The target is a [ribosomal protein bS18]-alanine N-acetyltransferase from a Marinimicrobia bacterium.

Target sequence: MIISAHLSQLDEIVSIENSSFEKPWTRNQIKGDIQANISSENWVYTLDGKVVGYIFGWISQNKFHLHNIAVHPDHLRKKIGKKLIKHIILIVADQKVNVILLEVSVNNFSARKCYQSLGFVQTGIRKDYYSKGDDAILYNLEIN

Starting nanobody, numbered sequentially along the chain: EVQLVESGGGLVQAGGSLRLSCVASGITISGDIMAWYRQPPGNERDWVATILYTTTAYADSVKGRFTVSRDNAKNTLYLQMNSLEPEDTATYYCWDTRRRIWGQGTLVTVSS

The predicted pose of the binder on its target:
């Protein structure tokens, strides 16, 4: 079940964040992003009442900027990340958004294949963006 | 190398104003989701404001008093702080959301 992110889920989101990233957002950064809700689209995927994935992004100038997505390590083979992105595509289409923008590590082959299968197109590369040798690939998805 | 450097902090009387700057080097921030956080003495870093292009959001405690903005030509993020109160005393940090990096902070002290 995909539902809007809420502060009551903060501990579960933080737990996934800490297990998913080398440089995780802090609890207060996740809280701040949820509190910025006027322009944000923040959603969680739940199984049996437990948060197992999330997607965070901001809408500005008819563009959705995806800036955080993660799936609980024990649930990775369930296409939860792909389902979260498909949900965002449906939600932002109703809000006159015409582009979804994201970046991903060049070394995250699984995420890159997922984005490509959803129709994302590479629009650029930022060398050493995350760290030396860890470039960011920029992807766009046009919403018509 | 990517760096965020805050400046403009200092001692100010209650009711006064300060303008903080965060200068970015090694990247262009005009298309990034940028934010200000603050850490009061003995406390955790709390969210203050976020900006993406012209879209902004503010914590309830600073709405109407603080304004976040950027100057793309100077690759600089600003925080205009008006009607300062002693509880605004903190170290202020800028944050690049996509790169997950902090600046080193600038101290603001508001005396009564």
């Amino acid at each position: 079940m995909i539902i809007s992110a809420h502060l009551s889920q903060l501990d579960e989101i933080v737990s996934i964040e800490n297990s998913s990233f080398e440089k995780p957002w802090t609890r207060n950064q996740i809280k701040g992003d949820i509190q910025a809700n006027i322009s944000s689209e923040n959603w969680v995927y739940t199984l049996d009442g437990k948060v197992v994935g999330y997607i965070f992004g901001w809408i500005s100038q008819n563009k959705f900027h995806l800036h955080n997505i993660a799936v609980h390590p024990d649930h990775l083979r369930k296409k939860i990340g792909k389902k979260l992105i498909k949900h965002i595509i449906l939600i932002v289409a109703d809000q006159k958004v015409n582009v979804i923008l994201l970046e991903v590590s060049v070394n995250n082959f699984s995420a890159r294949k997922c984005y490509q299968s959803l129709g994302f197109v590479q629009t650029g590369i930022r060398k050493d963006y995350y760290s030396k040798g860890d470039d960011a690939i920029l992807y766009n998805l046009e919403i018509n | 190398e990517v760096q965020l450097v805050e400046s403009g902090g200092g001692l100010v009387q209650a009711g006064g104003s300060l303008r903080l700057s965060c200068v970015a080097s090694g990247i262009t921030i005009s298309g990034d989701i940028m934010a200000w956080y603050r850490q009061p003495p003995g406390n955790e870093r709390d969210w203050v404001a976020t900006i993406l292009y012209t879209t902004t959001a503010y914590a309830d405690s600073v709405k109407g008093r603080f304004t976040v903005s950027r100057d793309n030509a100077k690759n600089t993020l600003y925080l205009q702080m008006n009607s300062l109160e002693p509880e605004d005393t903190a170290t202020y940090y800028c944050w690049d959301t996509r790169r997950r990096i902090w600046g080193q902070g600038t101290l603001v002290t508001v005396s009564s």

All structures and effects described here are computed by a prediction model, not measured, and real binding may differ.

## R98N

In the binder's CDR3, R98 forms a salt bridge with target E103, hydrogen-bonds to H65 and leans on Y129. What does R98N do?

The mutant scores about level with the parent sequence, which stays. N98 keeps only a hydrogen bond to E103, so the charge pair seems dispensable.

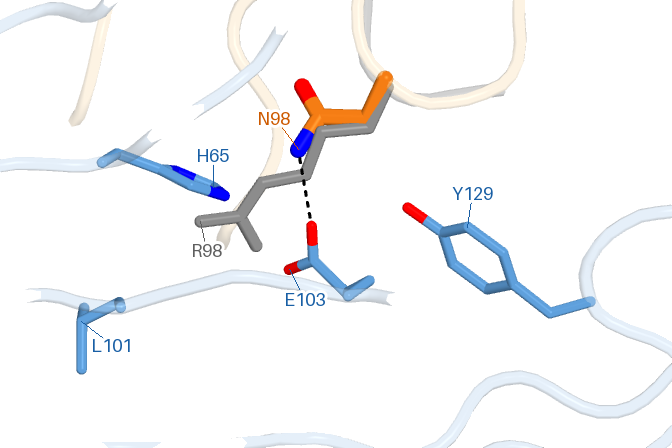
R98N near target H65, E103 and Y129, with the old side chain gray, the new one orange and target residues blue. Throughout, dashed lines are the polar contacts of just the one model drawn; the discussion ignores those that don't recur across predictions.

## L52E/W95L/R100M

Binder L52 rests on target W58, S60 and H65, and W95 on W25 and Q29. R100 pairs with target E17, hydrogen-bonds to N68 and the K23 backbone, and lies against F21 and W25. How does L52E/W95L/R100M fare?

The calculation disfavors it. The nanobody docks differently, with E52 and L95 only grazing the target and M100 lying among W25, W58 and H67. Any of the three replacements could be responsible.

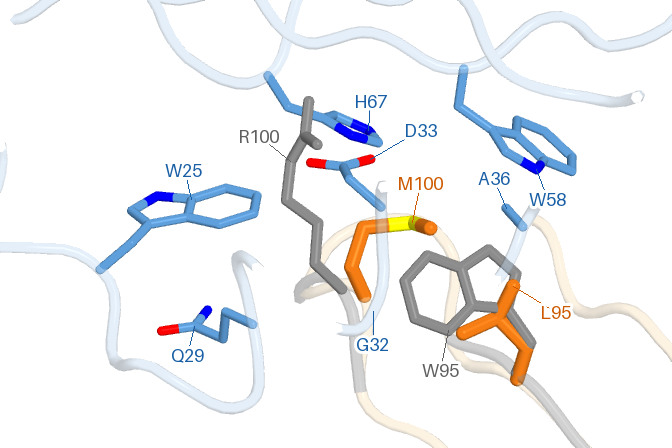
R100M and W95L near target W25, Q29, W58 and H67, with the old binder laid onto the new pose.

## I33H/T50I/R99I

Binder I33 in CDR1 touches target H67, T50 in CDR2 touches W58, and R99 in CDR3 touches Y129. What follows from I33H/T50I/R99I?

By the model, this mutant is less likely to bind. It has no reliable placement, so contacts cannot explain the loss.

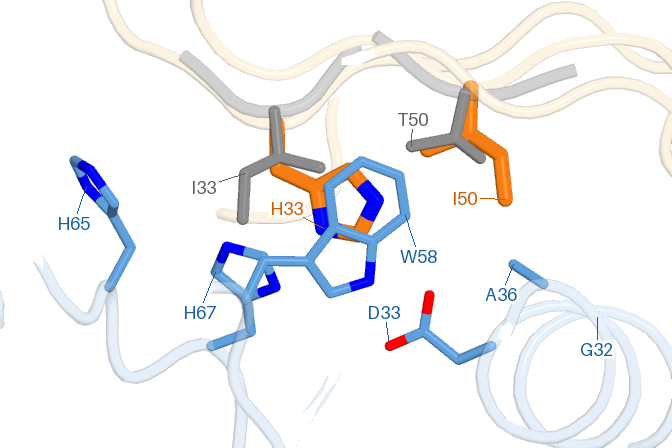
I33H and T50I near target D33, W58, H65 and H67.

## T97M

T97 in the binder's CDR3 sits against target W25. What happens with the longer side chain of T97M?

The score hardly moves, and the parent sequence stays. M97 reaches target H67 as well as W25, but extra nonpolar contact here apparently adds little.

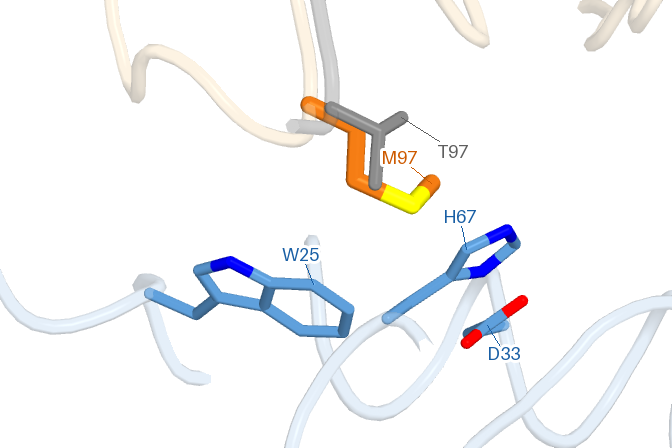
T97M beside target W25, D33 and H67.

## T50E/Y53N/R100L

Binder T50 meets target W58, Y53 covers Q61 and H65, and R100 holds its network around E17 and N68. Where does T50E/Y53N/R100L land?

It scores far below the parent sequence, and the model cannot place it with confidence. Leucine cannot make arginine's polar bonds, though the other two replacements may matter as much.

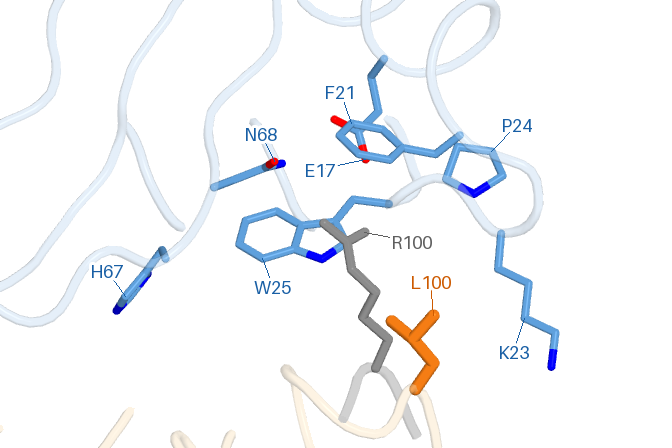
R100L among target E17, F21, K23, W25 and N68.

## T55V

T55 in the binder's CDR2 touches target W58 and hydrogen-bonds to S60. T55V swaps its hydroxyl for a methyl group. Does the model notice?

The mutant is inferior by the score. V55 lies against both W58 and S60 but loses the hydrogen bond, suggesting that this edge of the target's sheet prefers a polar partner.

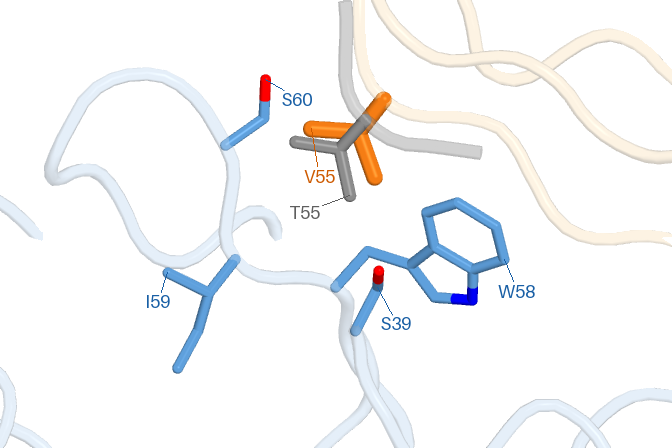
T55V beside target W58, I59 and S60.

## R99G

Binder R99 lies against target Y129. What if R99G removes the side chain altogether?

The replacement is predicted to stabilize the complex, and the mutant becomes the parent sequence. The G99 backbone hydrogen-bonds to Y129, as does binder D96, while binder I27 gains contact with the ring. Binder E44 loses its bond to target N28. Removing the arginine probably lets the tyrosine settle closer to the binder.

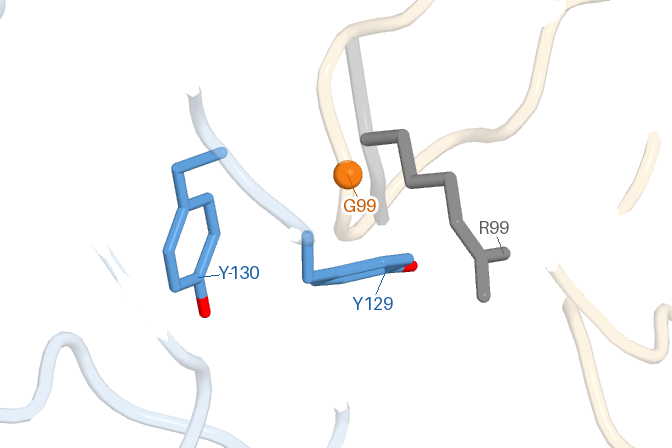
R99G beside target Y129 and Y130.

## T50M

Binder T50 touches target W58. How does the longer, nonpolar side chain of T50M compare?

It scores below the parent sequence. M50 still touches W58, and binder E44 regains its bond to target N28, so the contacts offer no clear explanation.

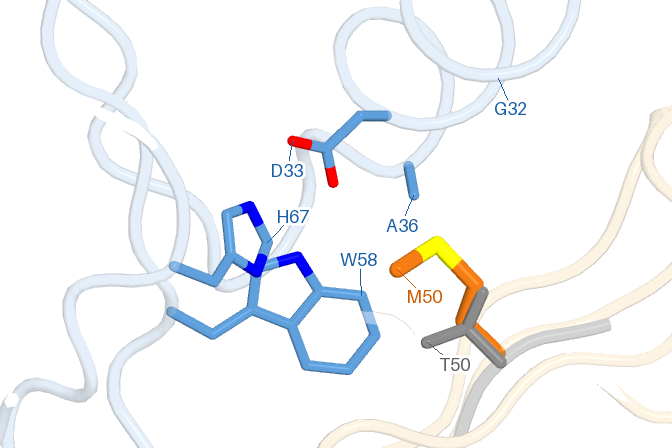
T50M near target G32, D33, A36 and W58.

## L52I/D96E/G99E

Binder L52 contacts target W58, S60 and H65, while D96 and the G99 backbone both hydrogen-bond to Y129. What comes of L52I/D96E/G99E?

The calculation strongly disfavors it. I52 loses target S60, E96 finds no lasting partner, and E99 only brushes Y129, which also parts from binder I27. Disruption around the tyrosine is a plausible cause, although no replacement is isolated.

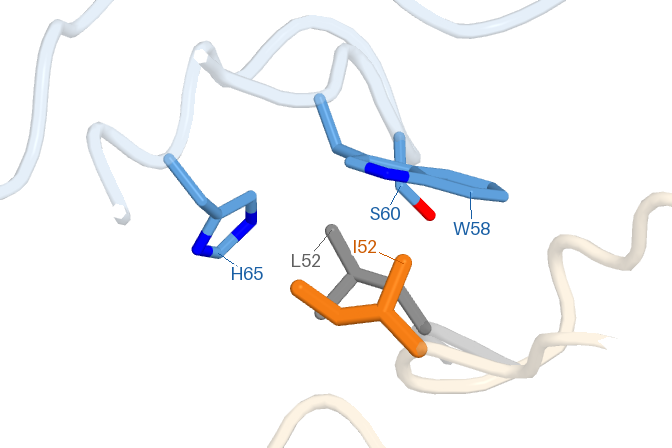
L52I against target W58, S60 and H65.

## R98N alongside G99

Binder R98 still bonds to target E103 and H65, but now also touches H67 and lies near the positive R126. Does R98N behave differently in this setting?

Again the two score about alike, and R98 stays. N98 hydrogen-bonds to target E103 and touches Y129, which gains a bond from binder D32. These contacts, with relief from repulsion, may offset the lost salt bridge.

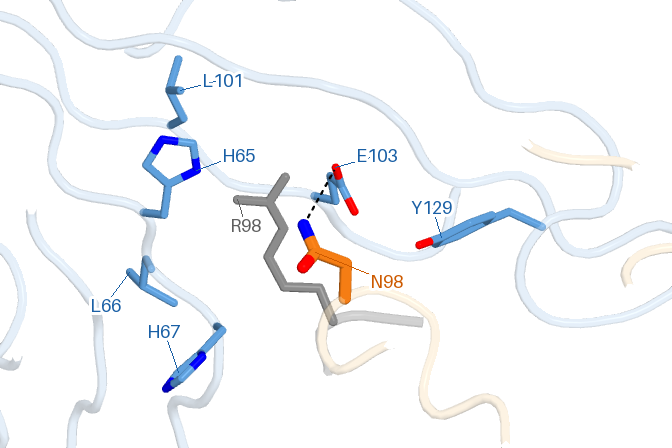
R98N near target H65, H67, E103 and Y129.

## D96W

Binder D96 hydrogen-bonds to target Y129. What happens when D96W offers an aromatic ring instead?

The model finds the mutant much less likely to bind. W96 does lie against Y129, but binder I27 and G99 lose the tyrosine, and the T28 backbone loses its bond to target R126. The aspartate appears to support an arrangement that ring contact cannot replace.

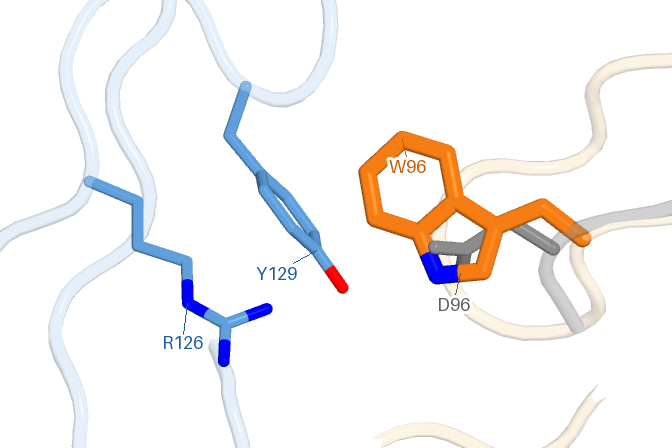
D96W near target R126 and Y129.

## G31R

G31 in the binder's CDR1 only skims target H65. What does G31R change?

By the score, very little, so the parent sequence stands. R31 makes only glancing contact with target H65, L101 and L138, suggesting room here but little to grip.

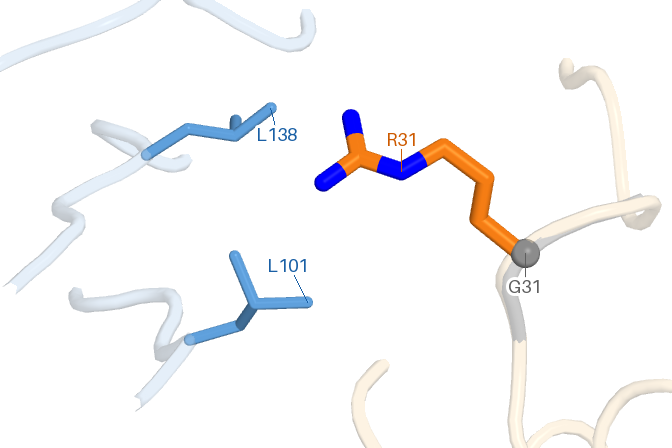
G31R near target L101 and L138.

## D96T

Return to binder D96 and its hydrogen bond with target Y129. How does D96T, small and polar but uncharged, perform?

It is far inferior by the score. T96 scarcely reaches Y129, and target R126 loses its links to binder T28 and D32. Since tryptophan also scores poorly, the position probably depends on aspartate's particular reach and hydrogen bonding.

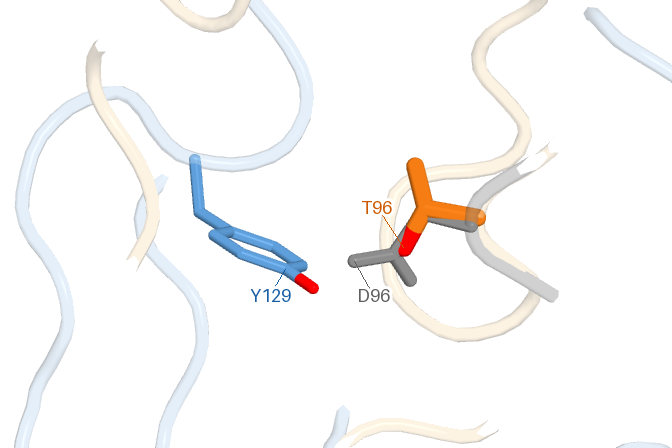
D96T beside target Y129.

## T55D

Binder T55 touches target W58 and hydrogen-bonds to S60. What is the effect of a carboxylate, through T55D?

The calculation favors it, and it becomes the parent sequence. D55 keeps the bond to S60 while giving up W58. Taken with the valine result, this suggests that the hydrogen bond matters more than packing, and a charged acceptor may strengthen it.

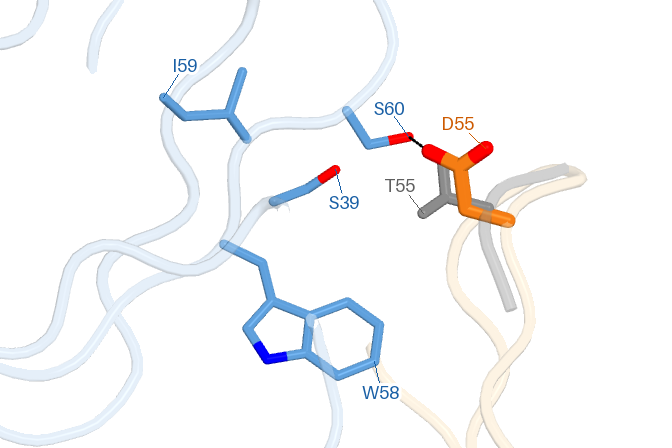
T55D beside target W58, I59 and S60.

## T28N/I33S/T50M

The backbone of binder T28 bonds to target R126, I33 touches H67, and T50 touches W58. How does T28N/I33S/T50M turn out?

It scores far above the parent sequence and takes its place. Binder N28 keeps the backbone bond, S33 adds a hydrogen bond to target H67, and M50 rests on W58. Methionine alone was disfavored earlier, so context seems to matter. Perhaps the smaller serine makes room for it, but no replacement can be credited individually.

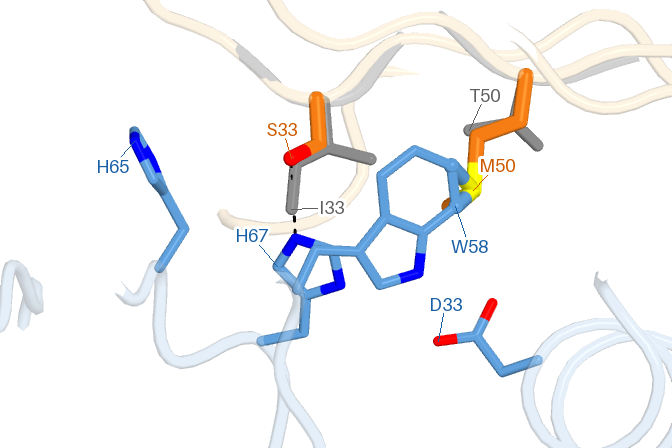
I33S and T50M near target D33, W58, H65 and H67.

## T97K

Binder T97 now touches target W25 and H67. What does T97K bring?

It is predicted to stabilize the complex and is carried forward. K97 lies along target W25, W58 and H67 and forms a salt bridge with D33. Methionine offered similar length without benefit in an earlier background, so the charged tip is the likely advantage.

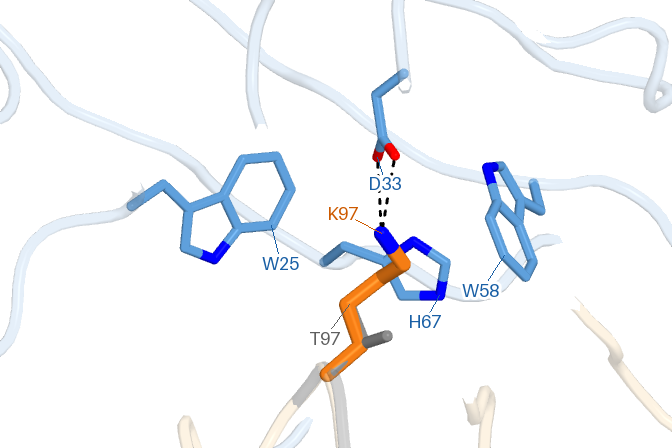
T97K among target W25, D33, W58 and H67.

## D55V/A57F/G99T

Binder D55 bonds to target S60 and touches I38, A57 grazes A36 through I38, and the G99 backbone bonds to Y129. What results from D55V/A57F/G99T?

The mutant is heavily disfavored by the calculation, with no dependable docking arrangement. It undoes two previously favored replacements and adds bulk at 57, and their separate effects are unknown.

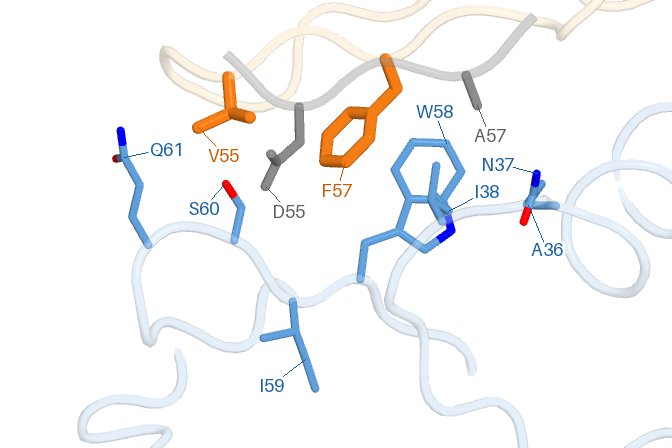
A57F and D55V near target A36, I38, W58 and S60.

## What the target wants

The best design carries T28N/I33S/T50M/T55D/T97K/R99G and scores far above the start, with a confidently predicted interface.

Final sequence: EVQLVESGGGLVQAGGSLRLSCVASGINISGDSMAWYRQPPGNERDWVAMILYTDTAYADSVKGRFTVSRDNAKNTLYLQMNSLEPEDTATYYCWDKRGRIWGQGTLVTVSS

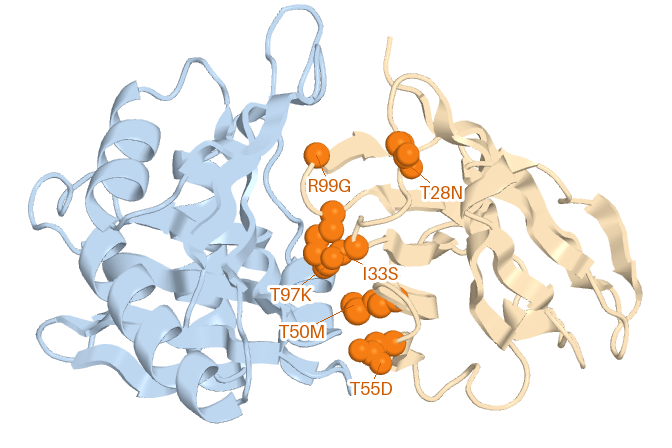
The final complex, with the target pale blue, the binder pale orange and side chains that differ from the start as orange spheres.

The predictions favor aspartate at binder position 96 and glycine at 99 to hold target Y129, a hydrogen-bonding aspartate at 55 for target S60, and lysine at 97 to pass the aromatic rings and reach target D33. Binder S33 and M50, facing target H67 and W58, are favored as a set with binder N28.

Binder L52, Y53, W95 and R100 supply broad packing and, in R100, a polar network around target E17. Every mutant altering them is disfavored, though none is tested alone. Binder positions 31 and 98 tolerate the replacements tried.

The model argues against replacing D96, crowding position 99 or making 55 nonpolar. On this surface it tends to favor well-placed polar bonds over added hydrophobic bulk.